# Substitutions in an antibody Fv against UHRF2

The target is the E3 ubiquitin ligase UHRF2 from Labeonini.

Target sequence: MWIQIRTIDGKETRTVEDLSRLTKIESLRVKIRDIFNVKPEQQRLFYRGKQVGDPLPVRTGIRFLRNSPEYAHN

Starting Fv, numbered sequentially along each chain: VH: EVQLVESGGGLVQPGGSLRLSCAASGFTISDYVMHWVRQAPGKGLEWVAYIIPSIGYTSYADSVKGRFTISADTSKNTAYLQMNSLRAEDTAVYYCAREDWDDFTLGRLDYWGQGTLVTVSS VL: DIQMTQSPSSLSASVGDRVTITCRASQSINNELAWYQQKPGKAPKLLIYSASSLQSGVPSRFSGSGSGTDFTLTISSLQPEDFATYYCQQNRPDPRTFGQGTKVEIK

In silico complex, binder last:
């Protein structure tokens, strides 16, 4: 399956593929690292206004906020 | 029961500063996105800025970047707009409005304050 | 930035008329559009969100349609209290741009 990840400002939407309903947020962070060039520990992920934790399964509607000091931006 | 009350508007010279307040009641601002929207006399609506108080994220219109700062004090349940280097084109009624944080992608500004007038005139 | 163009800028109509206002986005915003009503000296009031969802407490004569770039607000039977200025706002990317407004006047 696939989901779309959207930045909080709504300016970027990227498709993340090769997911299953068993995939965890932890594994999603690795794919986000490769897509957005942001280390997993500097990724803040939100679902419906709540920050999501690594053991939770992936789901559609996740929003992404990058922490600025450690990363190249697009 | 939900109320937003703006204050701090007034007459100011170009280059001056004002701080607007938006006091919220009937809800907790840390559960929402707080917006400022302005309307120049006889003109349309212009989005100015928002803050997500729970995470400290801010966003600004290009016309105000570097001059205006949105902030929130969750202990006072109040959002603020610090306006510096004011120009004549900043003359407007300034509204605050809320957006449900868990409905963030819906863009629903469901409650608005009454507005406060800022006049920038030499 | 996404420009929102409303059409017409103003219109005159009679009570009971069907009124249609359009809003066009310069890029696709999917369904992330809201409609607001504003009367003189008052704050805007939300009518429609997500292009077609009716806000609680708004009369059912108001409806919204469209997706992508072209959106429509319809008032099926205009009432005296509907004379106002109507604004669309896109909410997909920042900045959250408004259209320039459409003034609805009594004929």

All structures and effects described here come from comparing computer predictions of the complex, and none is measured.

## VL P93N and D94S

The mutant carrying VL P93N and D94S is predicted to bind more weakly. In the parent sequence, VL Pro93 rests against target Lys11, and VL Asp94 forms a backbone-to-backbone hydrogen bond with target Asp9. The mutant cannot be placed reliably. Removing proline may loosen the loop that presents this bond, but either substitution could be responsible.

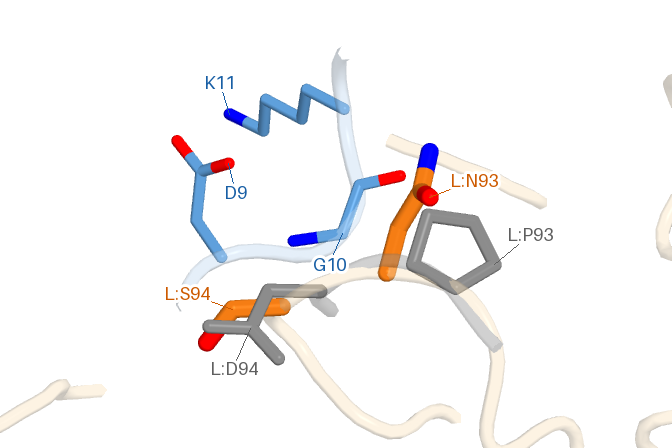
VL P93N and D94S near target Asp9, Gly10 and Lys11, with old side chains gray, new ones orange and target residues blue. Dashes in these pictures mark polar contacts in a single prediction; the text goes by what most predictions agree on, which may be fewer bonds.

## VH D102Y and T105D

Together, VH D102Y and T105D are predicted to improve binding. VH Thr105 merely lies against target Arg63, whereas aspartate forms a salt bridge with it. VH residue 102 shifts its contact from target Arg48 to Gly49, and the neighboring VH Asp103 gains a salt bridge to that arginine. Better charge pairing plausibly contributes, although the two effects cannot be separated. This mutant becomes the parent sequence.

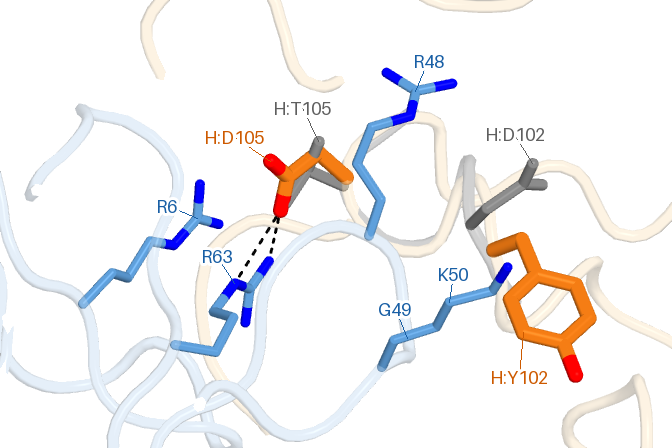
VH D102Y and T105D with target Arg48, Gly49 and Arg63.

## VH I55V and VL N91G

The calculation disfavors VH I55V with VL N91G. Valine keeps the isoleucine's contact with target Phe46, while glycine gives up a marginal one with target Arg6. Despite some new packing elsewhere, VH Tyr102 leaves target Gly49 and VH Asp103 loses its salt bridge, suggesting that the smaller residues alter how the Fv sits.

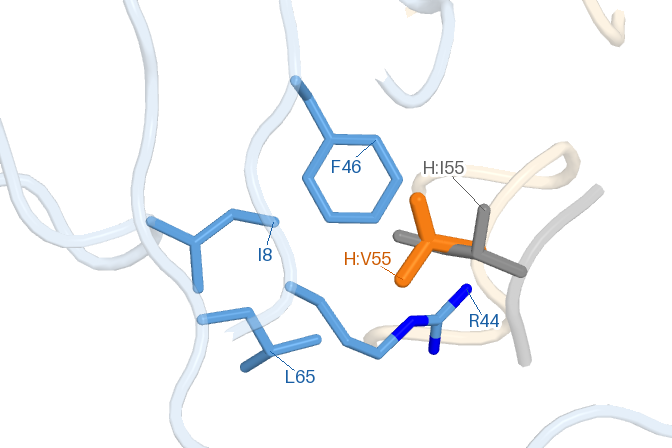
VH I55V among target Ile8, Arg44, Phe46 and Leu65.

## VH Y50N and VL R92E

Combining VH Y50N and VL R92E is predicted to impair binding severely. In the parent sequence, VH Tyr50 grazes target Ile8 and Asp9, while VL Arg92 hydrogen-bonds to target Thr13 and, through its backbone, to target Arg6. Glutamate might seem a better neighbor for Arg6, but no dependable arrangement emerges, and the contacts leave the size of the loss unexplained.

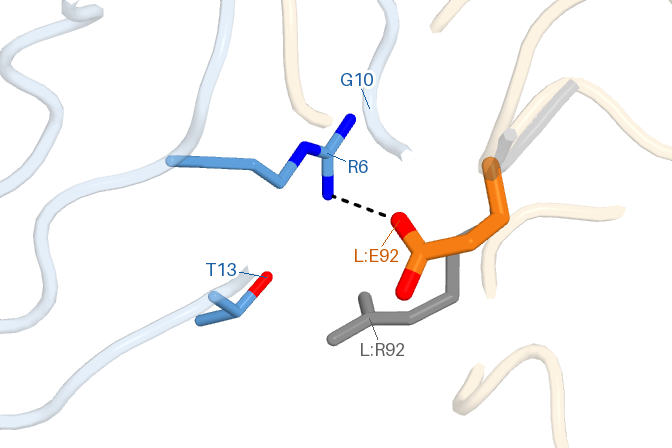
VL R92E beside target Arg6, Gly10 and Thr13.

## VH Y50H and F104W

Weaker binding is predicted for VH Y50H with F104W. VH Phe104 lies against target Ile8 and Arg63; tryptophan keeps the arginine but trades Ile8 for Gly61. VH His50 makes no lasting contact. The larger indole may fit poorly beside target Ile8, though the histidine could share the blame.

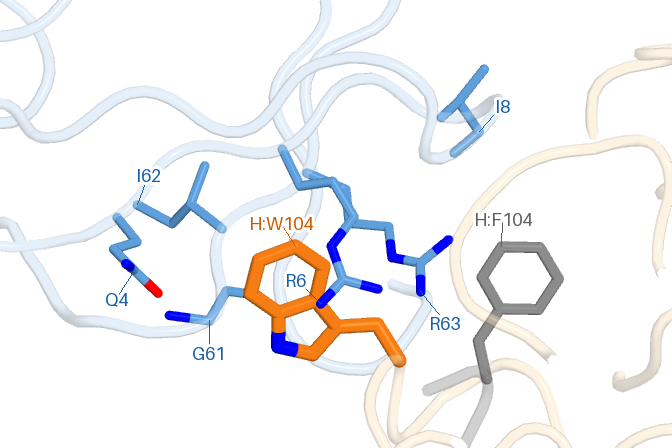
VH F104W with target Ile8, Gly61 and Arg63.

## VH I52V and D103E

VH I52V and D103E leave predicted binding essentially unchanged, and the parent sequence is kept. Valine loses a faint contact with target Ile8, and glutamate only brushes target Arg48, where aspartate forms a salt bridge. That bridge appears to contribute little, as is common for ion pairs exposed to water.

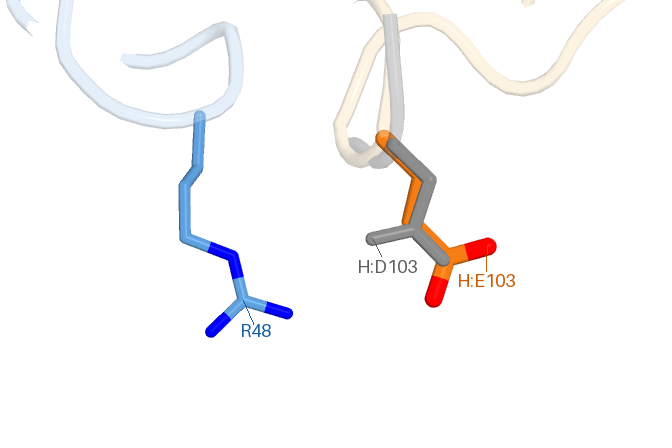
VH D103E beside target Arg48.

## VH F104E and VL D94Y

The pairing of VH F104E with VL D94Y is strongly disfavored by the calculation. No trustworthy complex results, so only the old contacts offer clues. Glutamate could pair with target Arg63, but it replaces the ring covering hydrophobic target Ile8 with a charge. The bulky tyrosine may also disturb the backbone bond to target Asp9.

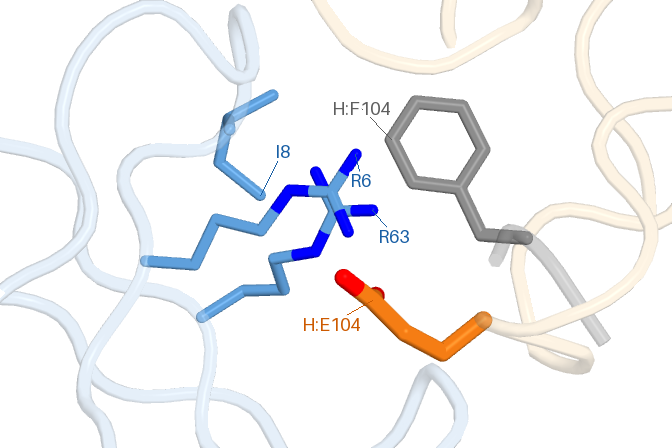
VH F104E overlaid on the parent complex, with target Arg6, Ile8 and Arg63.

## VH Y50H and W101S

With VH Y50H and W101S, the Fv is predicted to bind much more weakly. VH Trp101 ordinarily covers target Ile8, Phe46 and Gly49 and hydrogen-bonds to the glycine's backbone. Serine is too small to span this surface, a likely reason why the mutant's position is uncertain. VH Tyr50 is also lost, however, so the tryptophan's share is unknown.

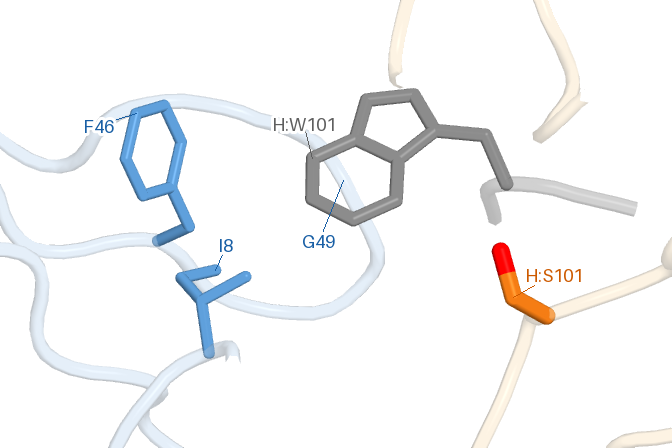
VH W101S overlaid on the parent complex, with target Ile8, Phe46 and Gly49.

## VH F104Y and VL N91G

VH F104Y with VL N91G is predicted to impair binding greatly. The aromatic ring leaves target Ile8 and Arg63 for Thr60, and VL Gly91 has no stable partner. VH Trp101 and Tyr102 lose their respective hydrogen bond and packing with target Gly49, which now bonds to VH Ser54, and the VH Asp103 salt bridge disappears. Either the added hydroxyl or the flexible glycine could prompt this rearrangement.

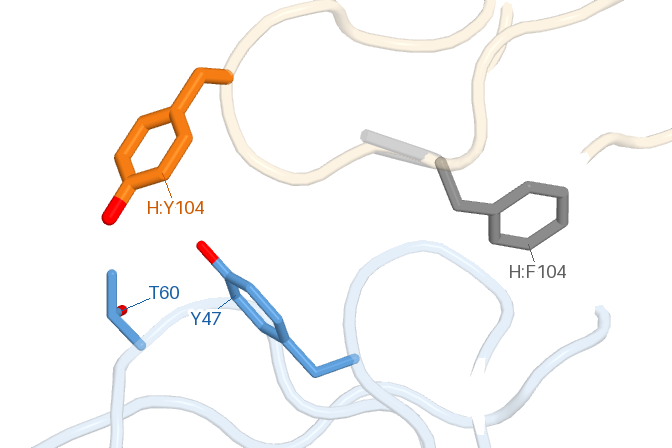
VH F104Y near target Tyr47 and Thr60, with the parent Fv overlaid on the mutant complex.

## VH Y57W and D103H

The calculation is indifferent to VH Y57W with D103H, and neither is retained. Tryptophan preserves the tyrosine's packing against target Ile8 and Leu65, though not Tyr71. Histidine gives up the salt bridge to target Arg48, while VH Tyr102 leaves target Gly49 to hydrogen-bond with that arginine. Another large aromatic thus seems acceptable at VH position 57.

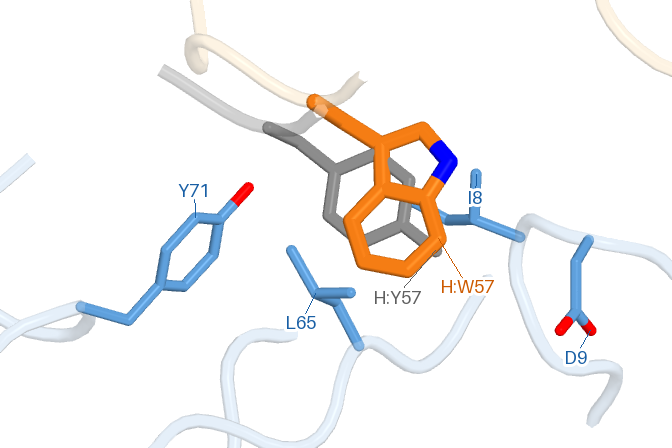
VH Y57W with target Ile8, Leu65 and Tyr71.

## VH I55M and VL D94W

Much weaker binding is predicted when VH I55M accompanies VL D94W. The original residues contact target Phe46 and Asp9, respectively, but their replacements cannot be located with confidence. This echoes the mutant containing VL D94Y and suggests that large rings suit that position poorly, although flexible methionine may also pack less well than isoleucine.

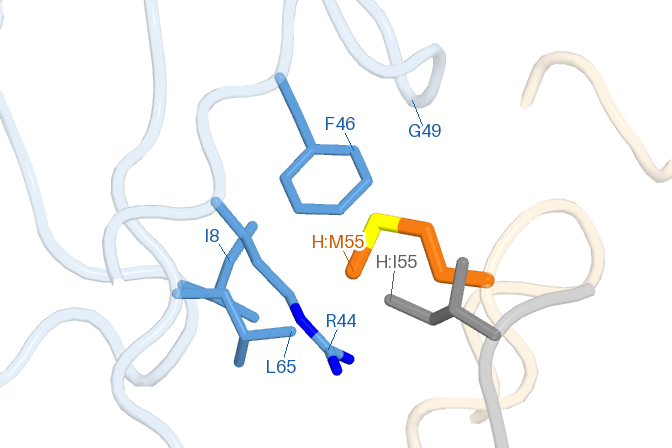
VH I55M among target Arg44, Phe46 and Leu65.

## VH Y50V and Y57S

VH Y50V and Y57S together are disfavored by the calculation. Valine makes no persistent contact, and serine only skims target Ile8 and Leu65, which VH Tyr57 covers along with target Tyr71. Lost hydrophobic packing probably outweighs the gains, which include a hydrogen bond from the VH Ile55 backbone to target Arg44.

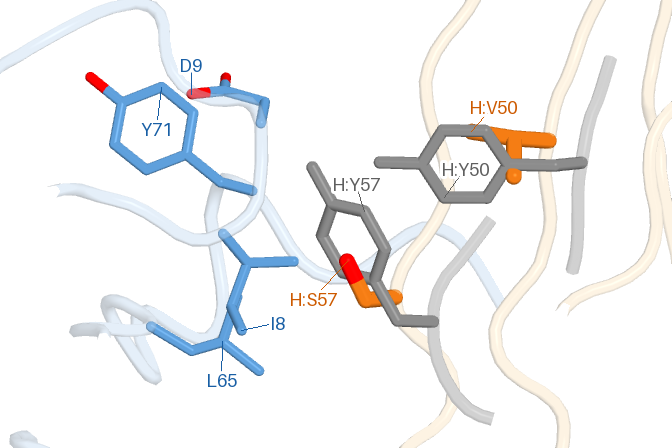
VH Y50V and Y57S near target Ile8, Asp9, Leu65 and Tyr71.

## VH I52R and D103S

The mutant with VH I52R and D103S is predicted to bind far more weakly. It has no well-defined placement on the target. Because other mutants lose the bridge between VH Asp103 and target Arg48 without evident cost, suspicion falls on VH Arg52, which introduces a long, charged side chain where isoleucine lightly touches target Ile8.

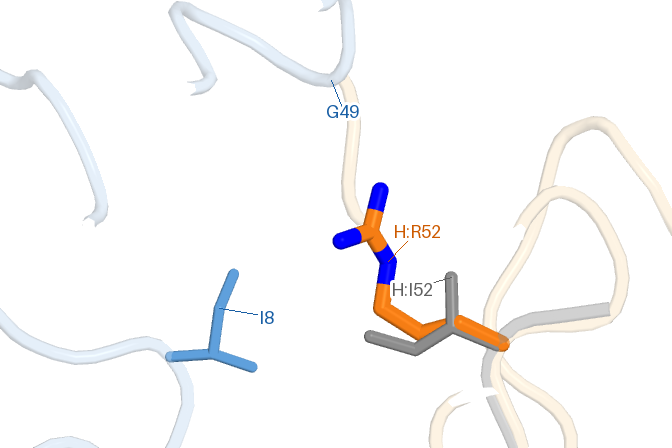
VH I52R overlaid on the parent complex, with target Ile8 and Gly49.

## VH Y102D and D105S

Introducing VH Y102D and D105S is predicted to impair binding. The restored VH Asp102 gives up the tyrosine's contact with target Gly49 and takes over the salt bridge to target Arg48 from VH Asp103. Target Arg63, however, loses both its ion pair with VH Asp105 and its packing with VH Phe104. A bridge to Arg48 apparently cannot make up for these losses.

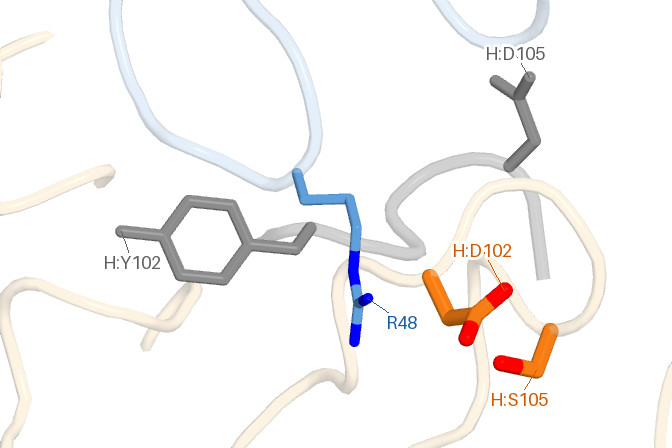
VH Y102D and D105S with target Arg48, the parent Fv overlaid on the mutant complex.

## VH Y57V and D103T

The calculation strongly disfavors VH Y57V with D103T. Valine reaches target Leu65 but no longer Ile8 or Tyr71. Threonine loses the bridge to target Arg48, and VH Tyr102 parts from target Gly49. The missing ring is a plausible cause, but the contacts do not explain why the loss exceeds that of the mutant containing VH Y57S.

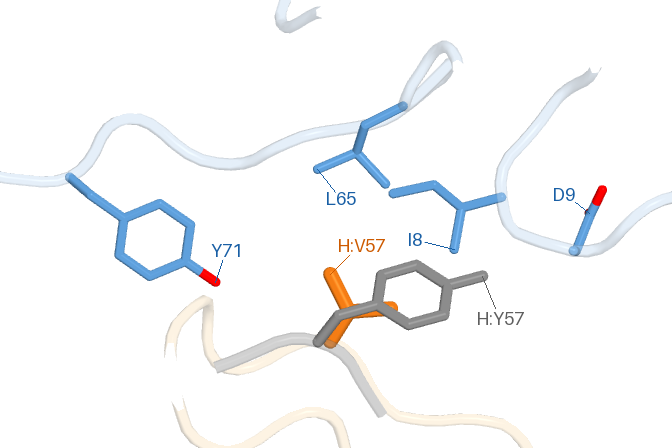
VH Y57V with target Ile8, Leu65 and Tyr71.

## VL R92H and P93Q

With VL R92H and P93Q, the Fv is predicted to bind more tightly. Histidine keeps the backbone hydrogen bond to target Arg6 and, being mostly neutral, probably relieves the repulsion between two arginines. Glutamine lies against target Gly10 as well as Lys11. Together these changes appear to outweigh losing the bond from VL Arg92 to target Thr13 and the contact of VH Tyr102 with target Gly49. Both substitutions are kept.

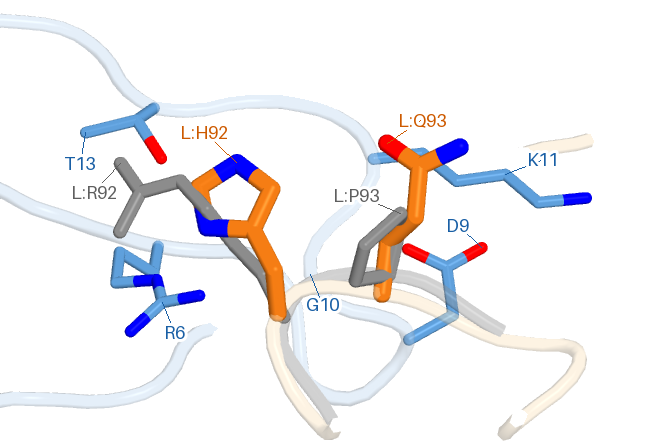
VL R92H and P93Q near target Arg6, Gly10, Lys11 and Thr13.

## The Fv with VH D102Y and T105D, VL R92H and P93Q

The best design carries these four substitutions and is predicted to bind much more tightly than the starting Fv, with moderate confidence in its modelled interface.

Final sequence: VH: EVQLVESGGGLVQPGGSLRLSCAASGFTISDYVMHWVRQAPGKGLEWVAYIIPSIGYTSYADSVKGRFTISADTSKNTAYLQMNSLRAEDTAVYYCAREDWYDFDLGRLDYWGQGTLVTVSS VL: DIQMTQSPSSLSASVGDRVTITCRASQSINNELAWYQQKPGKAPKLLIYSASSLQSGVPSRFSGSGSGTDFTLTISSLQPEDFATYYCQQNHQDPRTFGQGTKVEIK

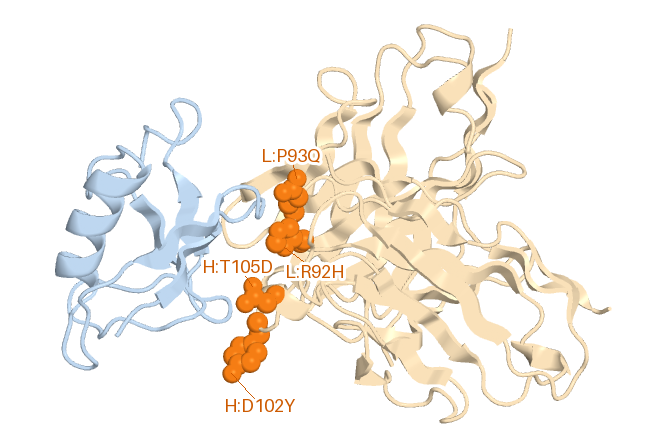
The final complex, with the target pale blue, the Fv pale orange and substituted side chains as orange spheres.

The predictions favor hydrophobic cover for target Ile8, Phe46 and Leu65, supplied by VH Ile55, Trp101, Phe104 and a large aromatic at VH position 57. Nearby, they favor acidic partners for two target arginines: VH Asp105 for Arg63 and VL Glu32 for Arg6. A salt bridge to target Arg48 seems optional; in the final model, VH Tyr102 packs there. Along the stretch from target Arg6 to Lys11, the preferred arrangement has backbone hydrogen bonds from VL His92 and Asp94, with VL Gln93 packing between them.

Since every mutant carries two substitutions, what to avoid remains an inference. The disfavored designs caution against small residues at VH positions 57 and 101, arginine at VH position 52, glycine at VL position 91, and replacing VH Phe104 or VL Asp94. They also argue for keeping VH Tyr50: it scarcely meets the target, yet every mutant lacking it is predicted to bind more weakly.